# Substitutions in a minibinder against the ribonuclease P protein component

The target is the ribonuclease P protein component from Microbacteriaceae.

Target sequence: MLARRNRLTTGEEYRSTVRRGRRFVGPHTVTYIRASDSSDARFGFIVAKNVGGAVVRNRVRRRLKAASYDLLPAVSGGLDVVVRALPGASSQPYGVLFDELSTSLRKGSVLA

Starting binder sequence: QDLMDFIEGLMRAADAMGSKNADAAMDEIYKQLGEGDFDIDEAIAIAKKHLSGDELTEFMRKANNFLEEIRNQ

Predicted structure:
């Protein structure tokens, strides 16, 4: 679904984005956005145990990945994005999570 | 948010020390955060995997001090 070139895969990439990125807080997500030297937009996801059990967390992670994939054509290249789920994200419809991510990316001025 | 405040404290400690071992610990911690099965006990275990002796003691002391600063803001 989300291609490897559009995924953050290392701890350093995650850490740098969370530490140095701009932070956008929504009701069910926090989005960190950092400019990068990559030509692509790259996404990472943090879904911690406060969101739910393993099955629930995997479902939330898959939904955030899908939302990122659906938004990708409109997202600027050259950036790293980390999306962290908050408690309550698991009880939201896909469209709510999609709209939150879209709003955060727009506030970050990275949607075309 | 207790987990992310704790991770912030660890990150500030690693930055203050400038240690390659502390940086490696933080890289692994953030990788595990991205994989989703993670808590404070696991962060401490990773720190102990990469650091030992005086270096570990200093890392944990600095991290606790930064955590207190974060909590008092």
């Amino acid at each position: 679904m989300l291609a490897r070139r559009n995924r953050l895969t290392t701890g350093e990439e995650y850490r740098s984005t969370v530490r140095r990125g701009r932070r956008f807080v929504g009701p069910h997500t926090v989005t960190y956005i950092r400019a990068s030297d990559s030509s692509d937009a790259r996404f990472g996801f943090i879904v911690a145990k406060n969101v739910g059990g393993a099955v629930v967390r995997n479902r939330v992670r898959r939904r955030l990945k899908a939302a990122s994939y659906d938004l990708l054509p409109a997202v600027s290249g050259g950036l790293d994005v980390v999306v962290r789920a908050l408690p309550g994200a698991s009880s939201q419809p896909y469209g709510v999570l999609f709209d939150e991510l879209s709003t955060s990316l727009r506030k970050g001025s990275v949607l075309a | 948010q207790d987990l992310m405040d704790f991770i912030e404290g660890l990150m500030r400690a690693a930055d203050a020390m400038g240690s390659k071992n502390a940086d490696a610990a933080m890289d692994e911690i953030y990788k595990q955060l991205g994989e989703g099965d993670f808590d404070i006990d696991e962060a401490i275990a990773i720190a102990k995997k990469h650091l030992s002796g005086d270096e570990l003691t200093e890392f944990m002391r600095k991290a606790n001090n930064f955590l207190e600063e974060i909590r008092n803001q």

All structures and binding outcomes here are computed predictions, with no measurements behind them.

## 1. D15->L + L33->Y

Predicted binding is far weaker than for the starting design, which remains the incumbent. Leucine cannot keep the salt bridge from D15, in binder helix 1, to target R19. In helix 2, tyrosine adds bulk where L33 rests against target I46. The variant has no reliable pose, and either substitution could be responsible.

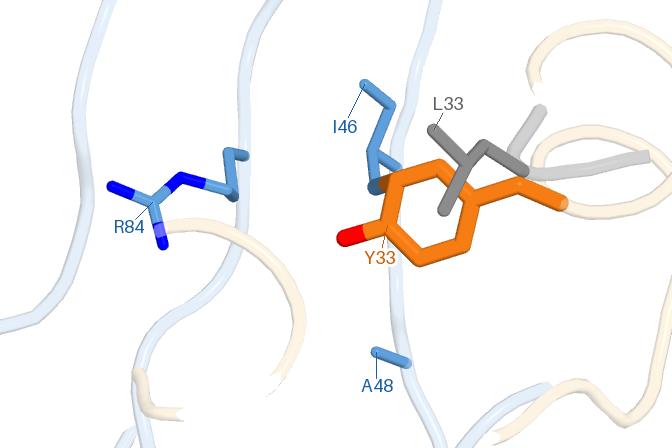
Binder L33->Y, with the old side chain gray, the new one orange, and target I46, A48 and R84 blue. Only one of the repeated predictions is pictured each time, with dashes for its possible hydrogen bonds; some don't hold up in repeat predictions, and the text doesn't count them.

## 2. E8->D + Y30->D

The modelled interface deteriorates sharply. Binder E8 has no lasting contact, but Y30, in helix 2, lies across target G11, Y14, R15 and V18. A short, charged aspartate probably cannot cover that patch, which may explain why no convincing complex emerges.

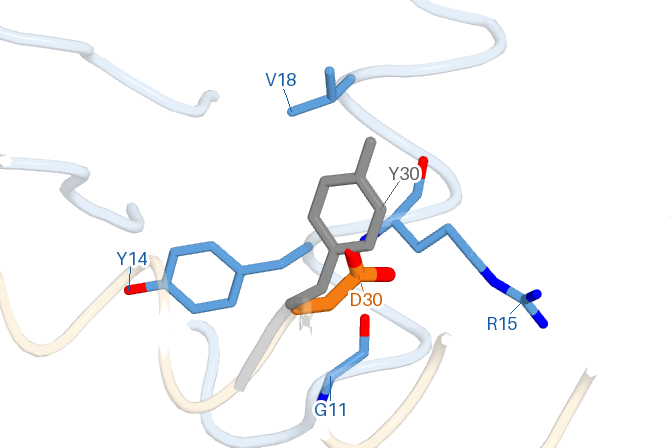
Binder Y30->D, laid onto the incumbent's pose, with target G11, Y14, R15 and V18.

## 3. G34->D + G36->W

This variant is expected to be a much weaker binder. Binder G34, late in helix 2, grazes target Y14 and F45, while loop residue G36 skims target V47, R57 and R61. Larger side chains may crowd these sites or strain the turn, though the variant's placement is too uncertain to tell.

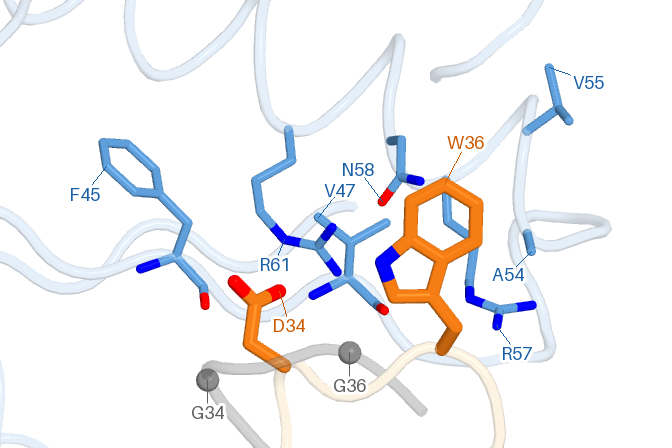
Binder G34->D + G36->W, laid onto the incumbent's pose, with target residues including F45, V47, R57 and R61.

## 4. M4->Q + D27->E

The pair is predicted to diminish binding greatly. Binder M4 leans on target R84, and binder D27 forms a salt bridge with target R15. Glutamine adds polarity, while glutamate keeps the charge but lengthens its reach. Either could upset the fit, and no dependable pose remains.

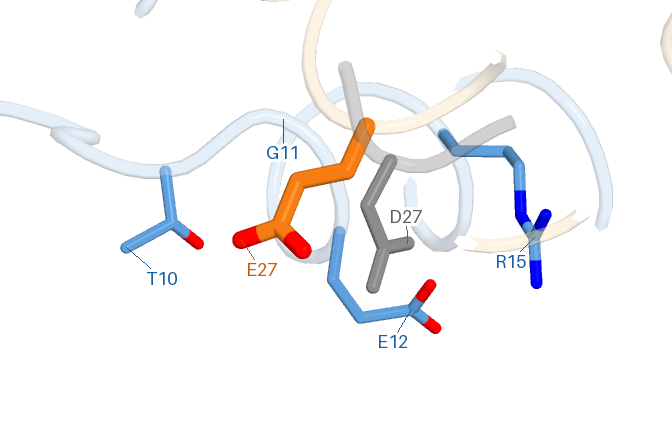
Binder D27->E with target T10, G11, E12 and R15.

## 5. E8->V + F38->I

Predicted binding is essentially unchanged, so the incumbent stays. Binder position 8 makes no steady contact with either side chain, and loop position 38 only brushes target K49 before and after. Both appear peripheral in this design.

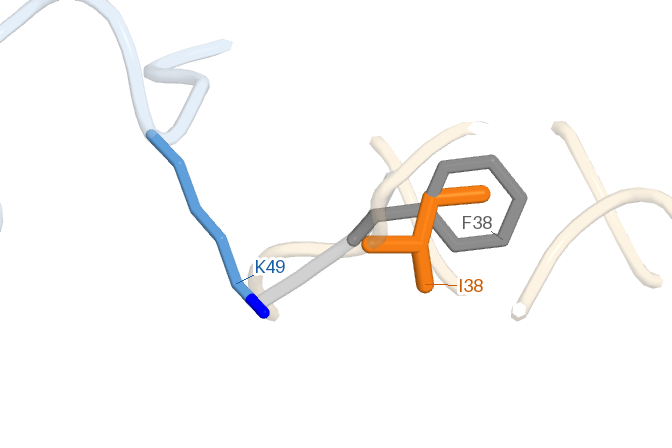
Binder F38->I with target K49.

## 6. Y30->T + E42->Q

This variant is predicted to bind far more weakly. Threonine lacks the reach of binder Y30, and glutamine removes the charge that pairs E42, in binder helix 3, with target K49. Without a trustworthy pose, the two losses are hard to weigh.

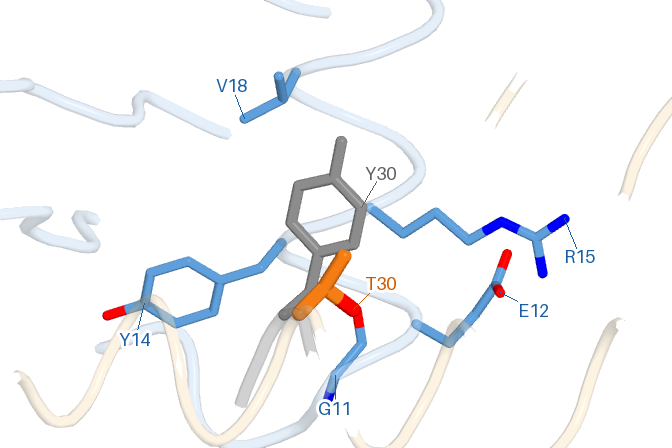
Binder Y30->T with target G11, E12, Y14, R15 and V18.

## 7. Y30->T + E35->A

Again, predicted binding is far weaker, with no clear bound arrangement. Binder E35 only grazes target R61, so suspicion falls on the recurring threonine. Short and branched near the backbone, it probably suits neither the helix nor the broad target patch.

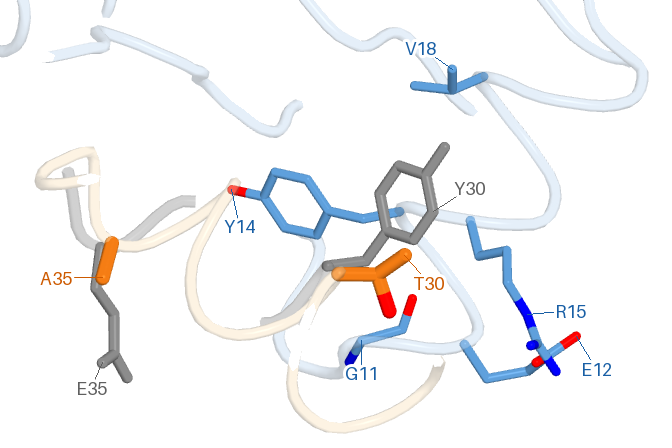
Binder Y30->T + E35->A with target G11, E12, Y14, R15 and V18.

## 8. G34->A + E35->A

The modelled interface improves, making this variant the incumbent. Binder A34 settles against target Y14, which glycine hardly reaches, while position 35 stays marginal to target R61. A close approach between like charges, binder D27 and target E12, also disappears. The added methyl plausibly fills a gap and steadies the helix, although A35 may contribute.

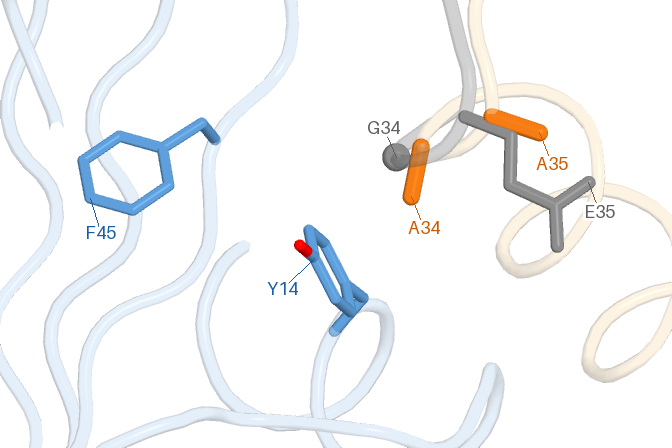
Binder G34->A + E35->A with target Y14 and F45.

## 9. R12->Q + A34->G

Predicted binding is weaker. Glutamine removes the positive charge of binder R12 from beside target R19, which should be welcome, but glycine gives up the snug contact with target Y14. That loss seems to outweigh any electrostatic relief.

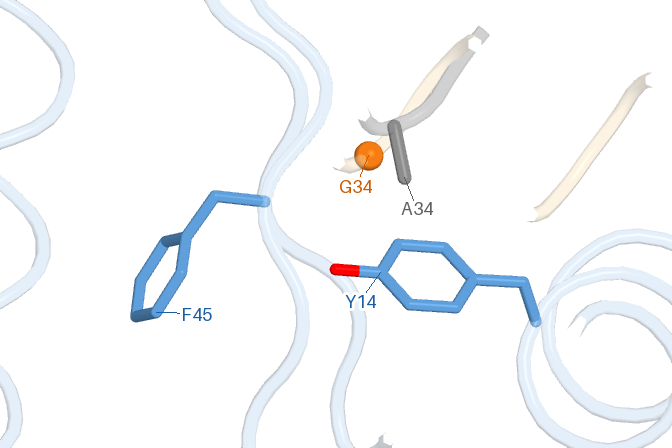
Binder A34->G with target Y14 and F45.

## 10. M11->L + D23->N

Together these are predicted to boost binding greatly, and both are carried forward. Binder L11 lies against target R15 and R19, as methionine does. In helix 2, N23 trades a salt bridge with target R15 for simple packing, and binder Y30 now also reaches target I46. The helices may seat better, but the contacts do not fully explain so large a gain.

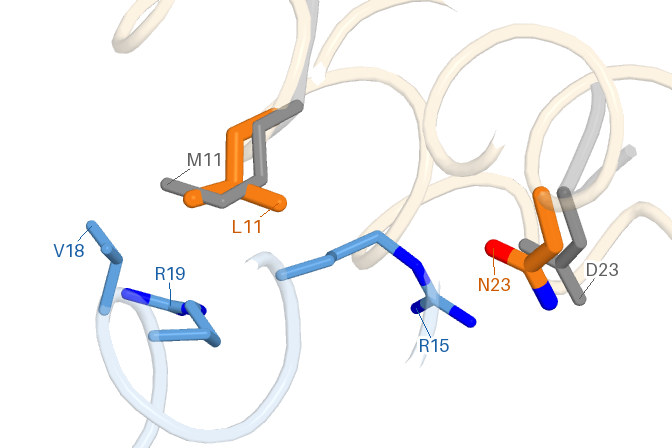
Binder M11->L + D23->N with target R15, V18 and R19.

## 11. M26->L + E42->K

The variant is predicted to bind more tightly and becomes the incumbent. Binder L26 preserves the contact with target R15, and binder N23 gains a hydrogen bond to that arginine. By now, binder position 42 has no steady target contact with either charge. Leucine, less flexible than methionine, may help organize the site, but its effect is not isolated.

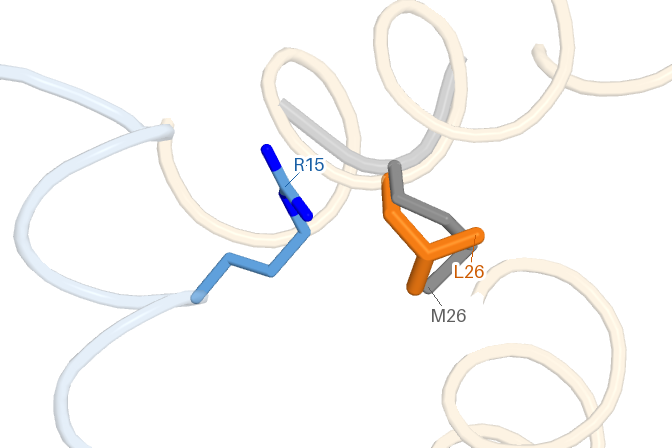
Binder M26->L with target R15.

## 12. L11->M + D27->N

Here the modelled interface deteriorates. Binder position 11 keeps its partners, but N27 offers target R15 a hydrogen bond in place of a salt bridge. Binder D15 gains a bridge to R15 while losing one to target R20 and its packing against R19, and binder Y30 loses target I46. The rearrangement suggests that these contacts depend on one another.

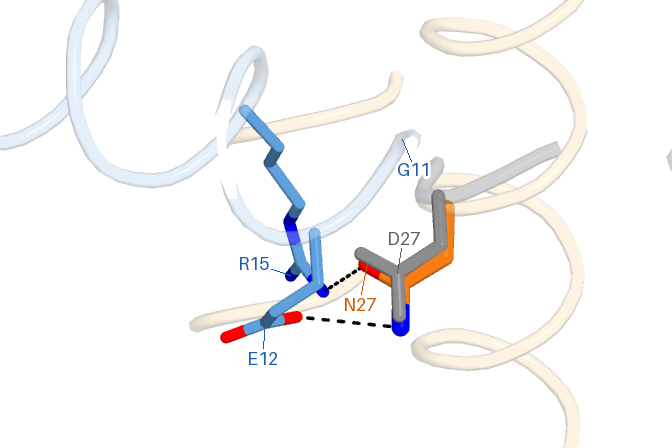
Binder D27->N with target G11, E12 and R15.

## 13. G9->A + Y30->M

Predicted binding holds about level, and the incumbent is retained. Binder position 9 has no regular partner. M30 still covers target G11, Y14, R15 and V18, though it misses I46 and binder N23 loses its hydrogen bond. A long hydrophobic side chain can apparently stand in for the aromatic ring.

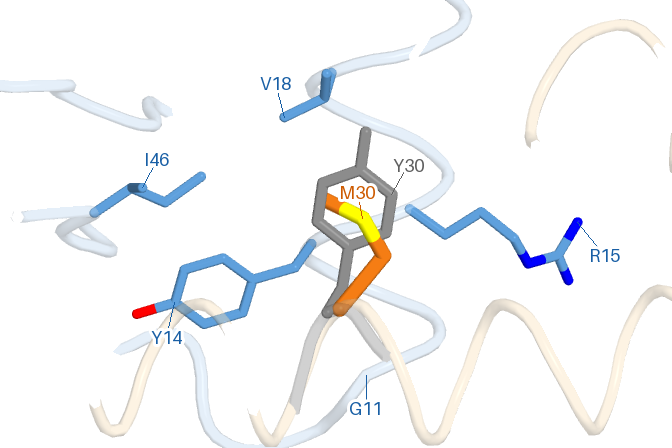
Binder Y30->M with target G11, Y14, R15, V18 and I46.

## 14. K31->E + F38->W

A much weaker binder is expected, with no credible pose. Binder K31 hydrogen-bonds to the backbone of target T9, and glutamate cannot replace lysine as a donor. Tryptophan may also be too bulky for the binder loop near target K49.

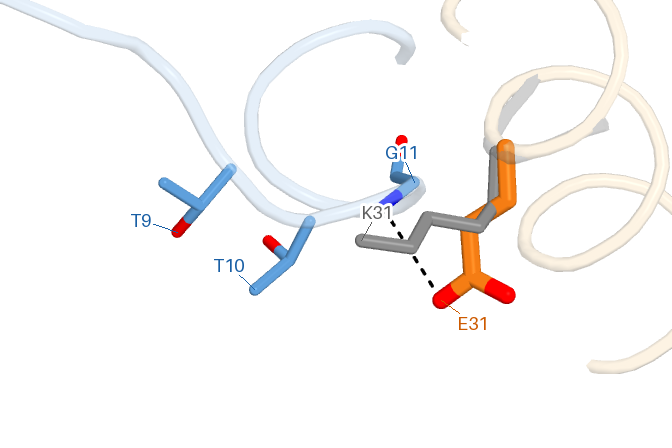
Binder K31->E with target T9, T10 and G11.

## 15. D15->W + A34->V

These substitutions are predicted to diminish binding severely. Tryptophan cannot make the salt bridges from binder D15 to target R19 and R20, and valine may overfill the space beside target Y14. Both explanations are tentative, since the variant cannot be placed reliably.

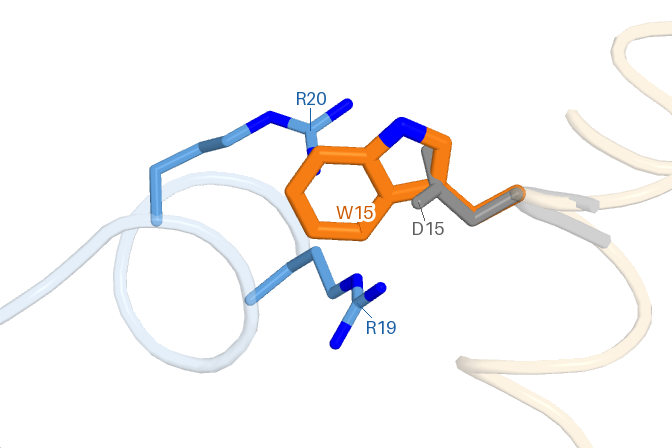
Binder D15->W, laid onto the incumbent's pose, with target R19 and R20.

## 16. A34->G + F38->L

The modelled interface deteriorates markedly. Glycine again loosens the contact with target Y14, while binder position 38 still just skims target K49. Binder N23 loses its hydrogen bond to target R15, and binder D37 its salt bridge to K49, suggesting that the disturbance spreads.

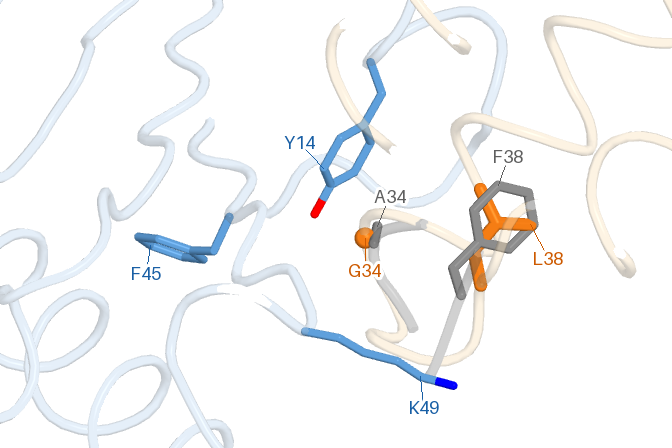
Binder A34->G + F38->L with target Y14, F45 and K49.

## 17. M4->D + N23->E

Predicted binding is far weaker. Binder D4 gains a salt bridge with target R84 but loses the contact that M4 now makes with target I46. Binder E23 scarcely meets target R15, forfeiting the hydrogen bond, and binder K42 approaches the like-charged target K49. Complementary charge apparently cannot make up for a poorer fit.

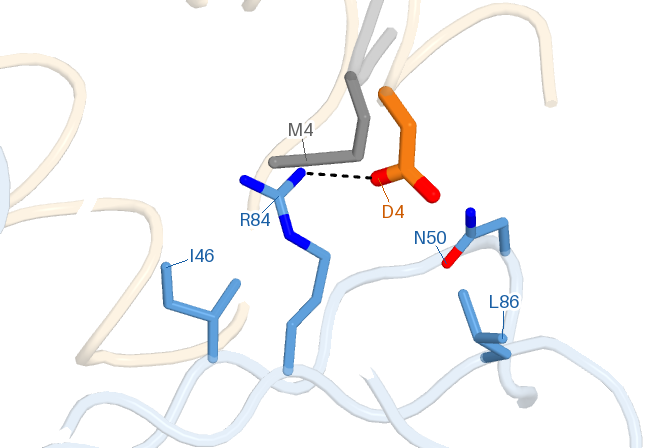
Binder M4->D with target I46, N50, R84 and L86.

## The final design and what the target wants

Variant 11 is the best overall and is predicted to bind far more tightly than the start. It carries M11->L + D23->N + M26->L + G34->A + E35->A + E42->K.

Final binder sequence: QDLMDFIEGLLRAADAMGSKNANAALDEIYKQLAAGDFDIDKAIAIAKKHLSGDELTEFMRKANNFLEEIRNQ

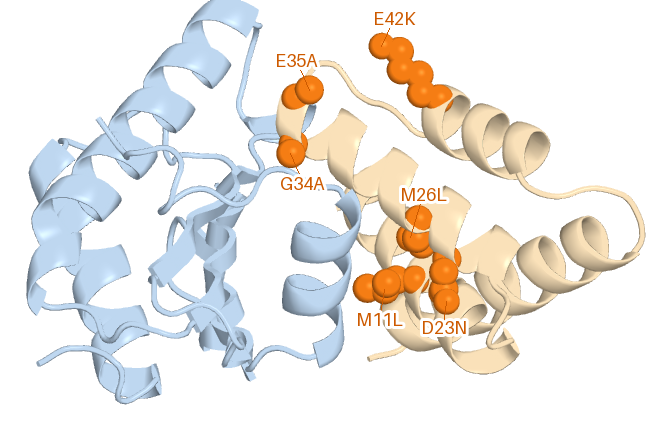
The final complex, with the target pale blue, the binder pale orange and the substituted side chains as orange spheres.

The predictions favor close packing along binder helix 2: a large, mostly nonpolar tyrosine or methionine at 30, leucine at 33 against target I46, and a small alanine at 34 against target Y14. Around target R15, they favor binder leucines at 11 and 26, a hydrogen-bonding asparagine at 23 and aspartate at 27.

The best model also keeps binder M4 against target I46 and R84, binder K31 bonded to the backbone of target T9, binder D15 paired with target R19 and R20, and binder D37 and D39 paired with target K49.

The predictions argue against short polar residues at binder position 30, glycine or side chains larger than alanine at 34, removing the charges at 15 and 27, reversing the charge at 31, and adding acids at the expense of packing. Because every variant combines two substitutions, each preference is an inference, best supported at positions 30 and 34.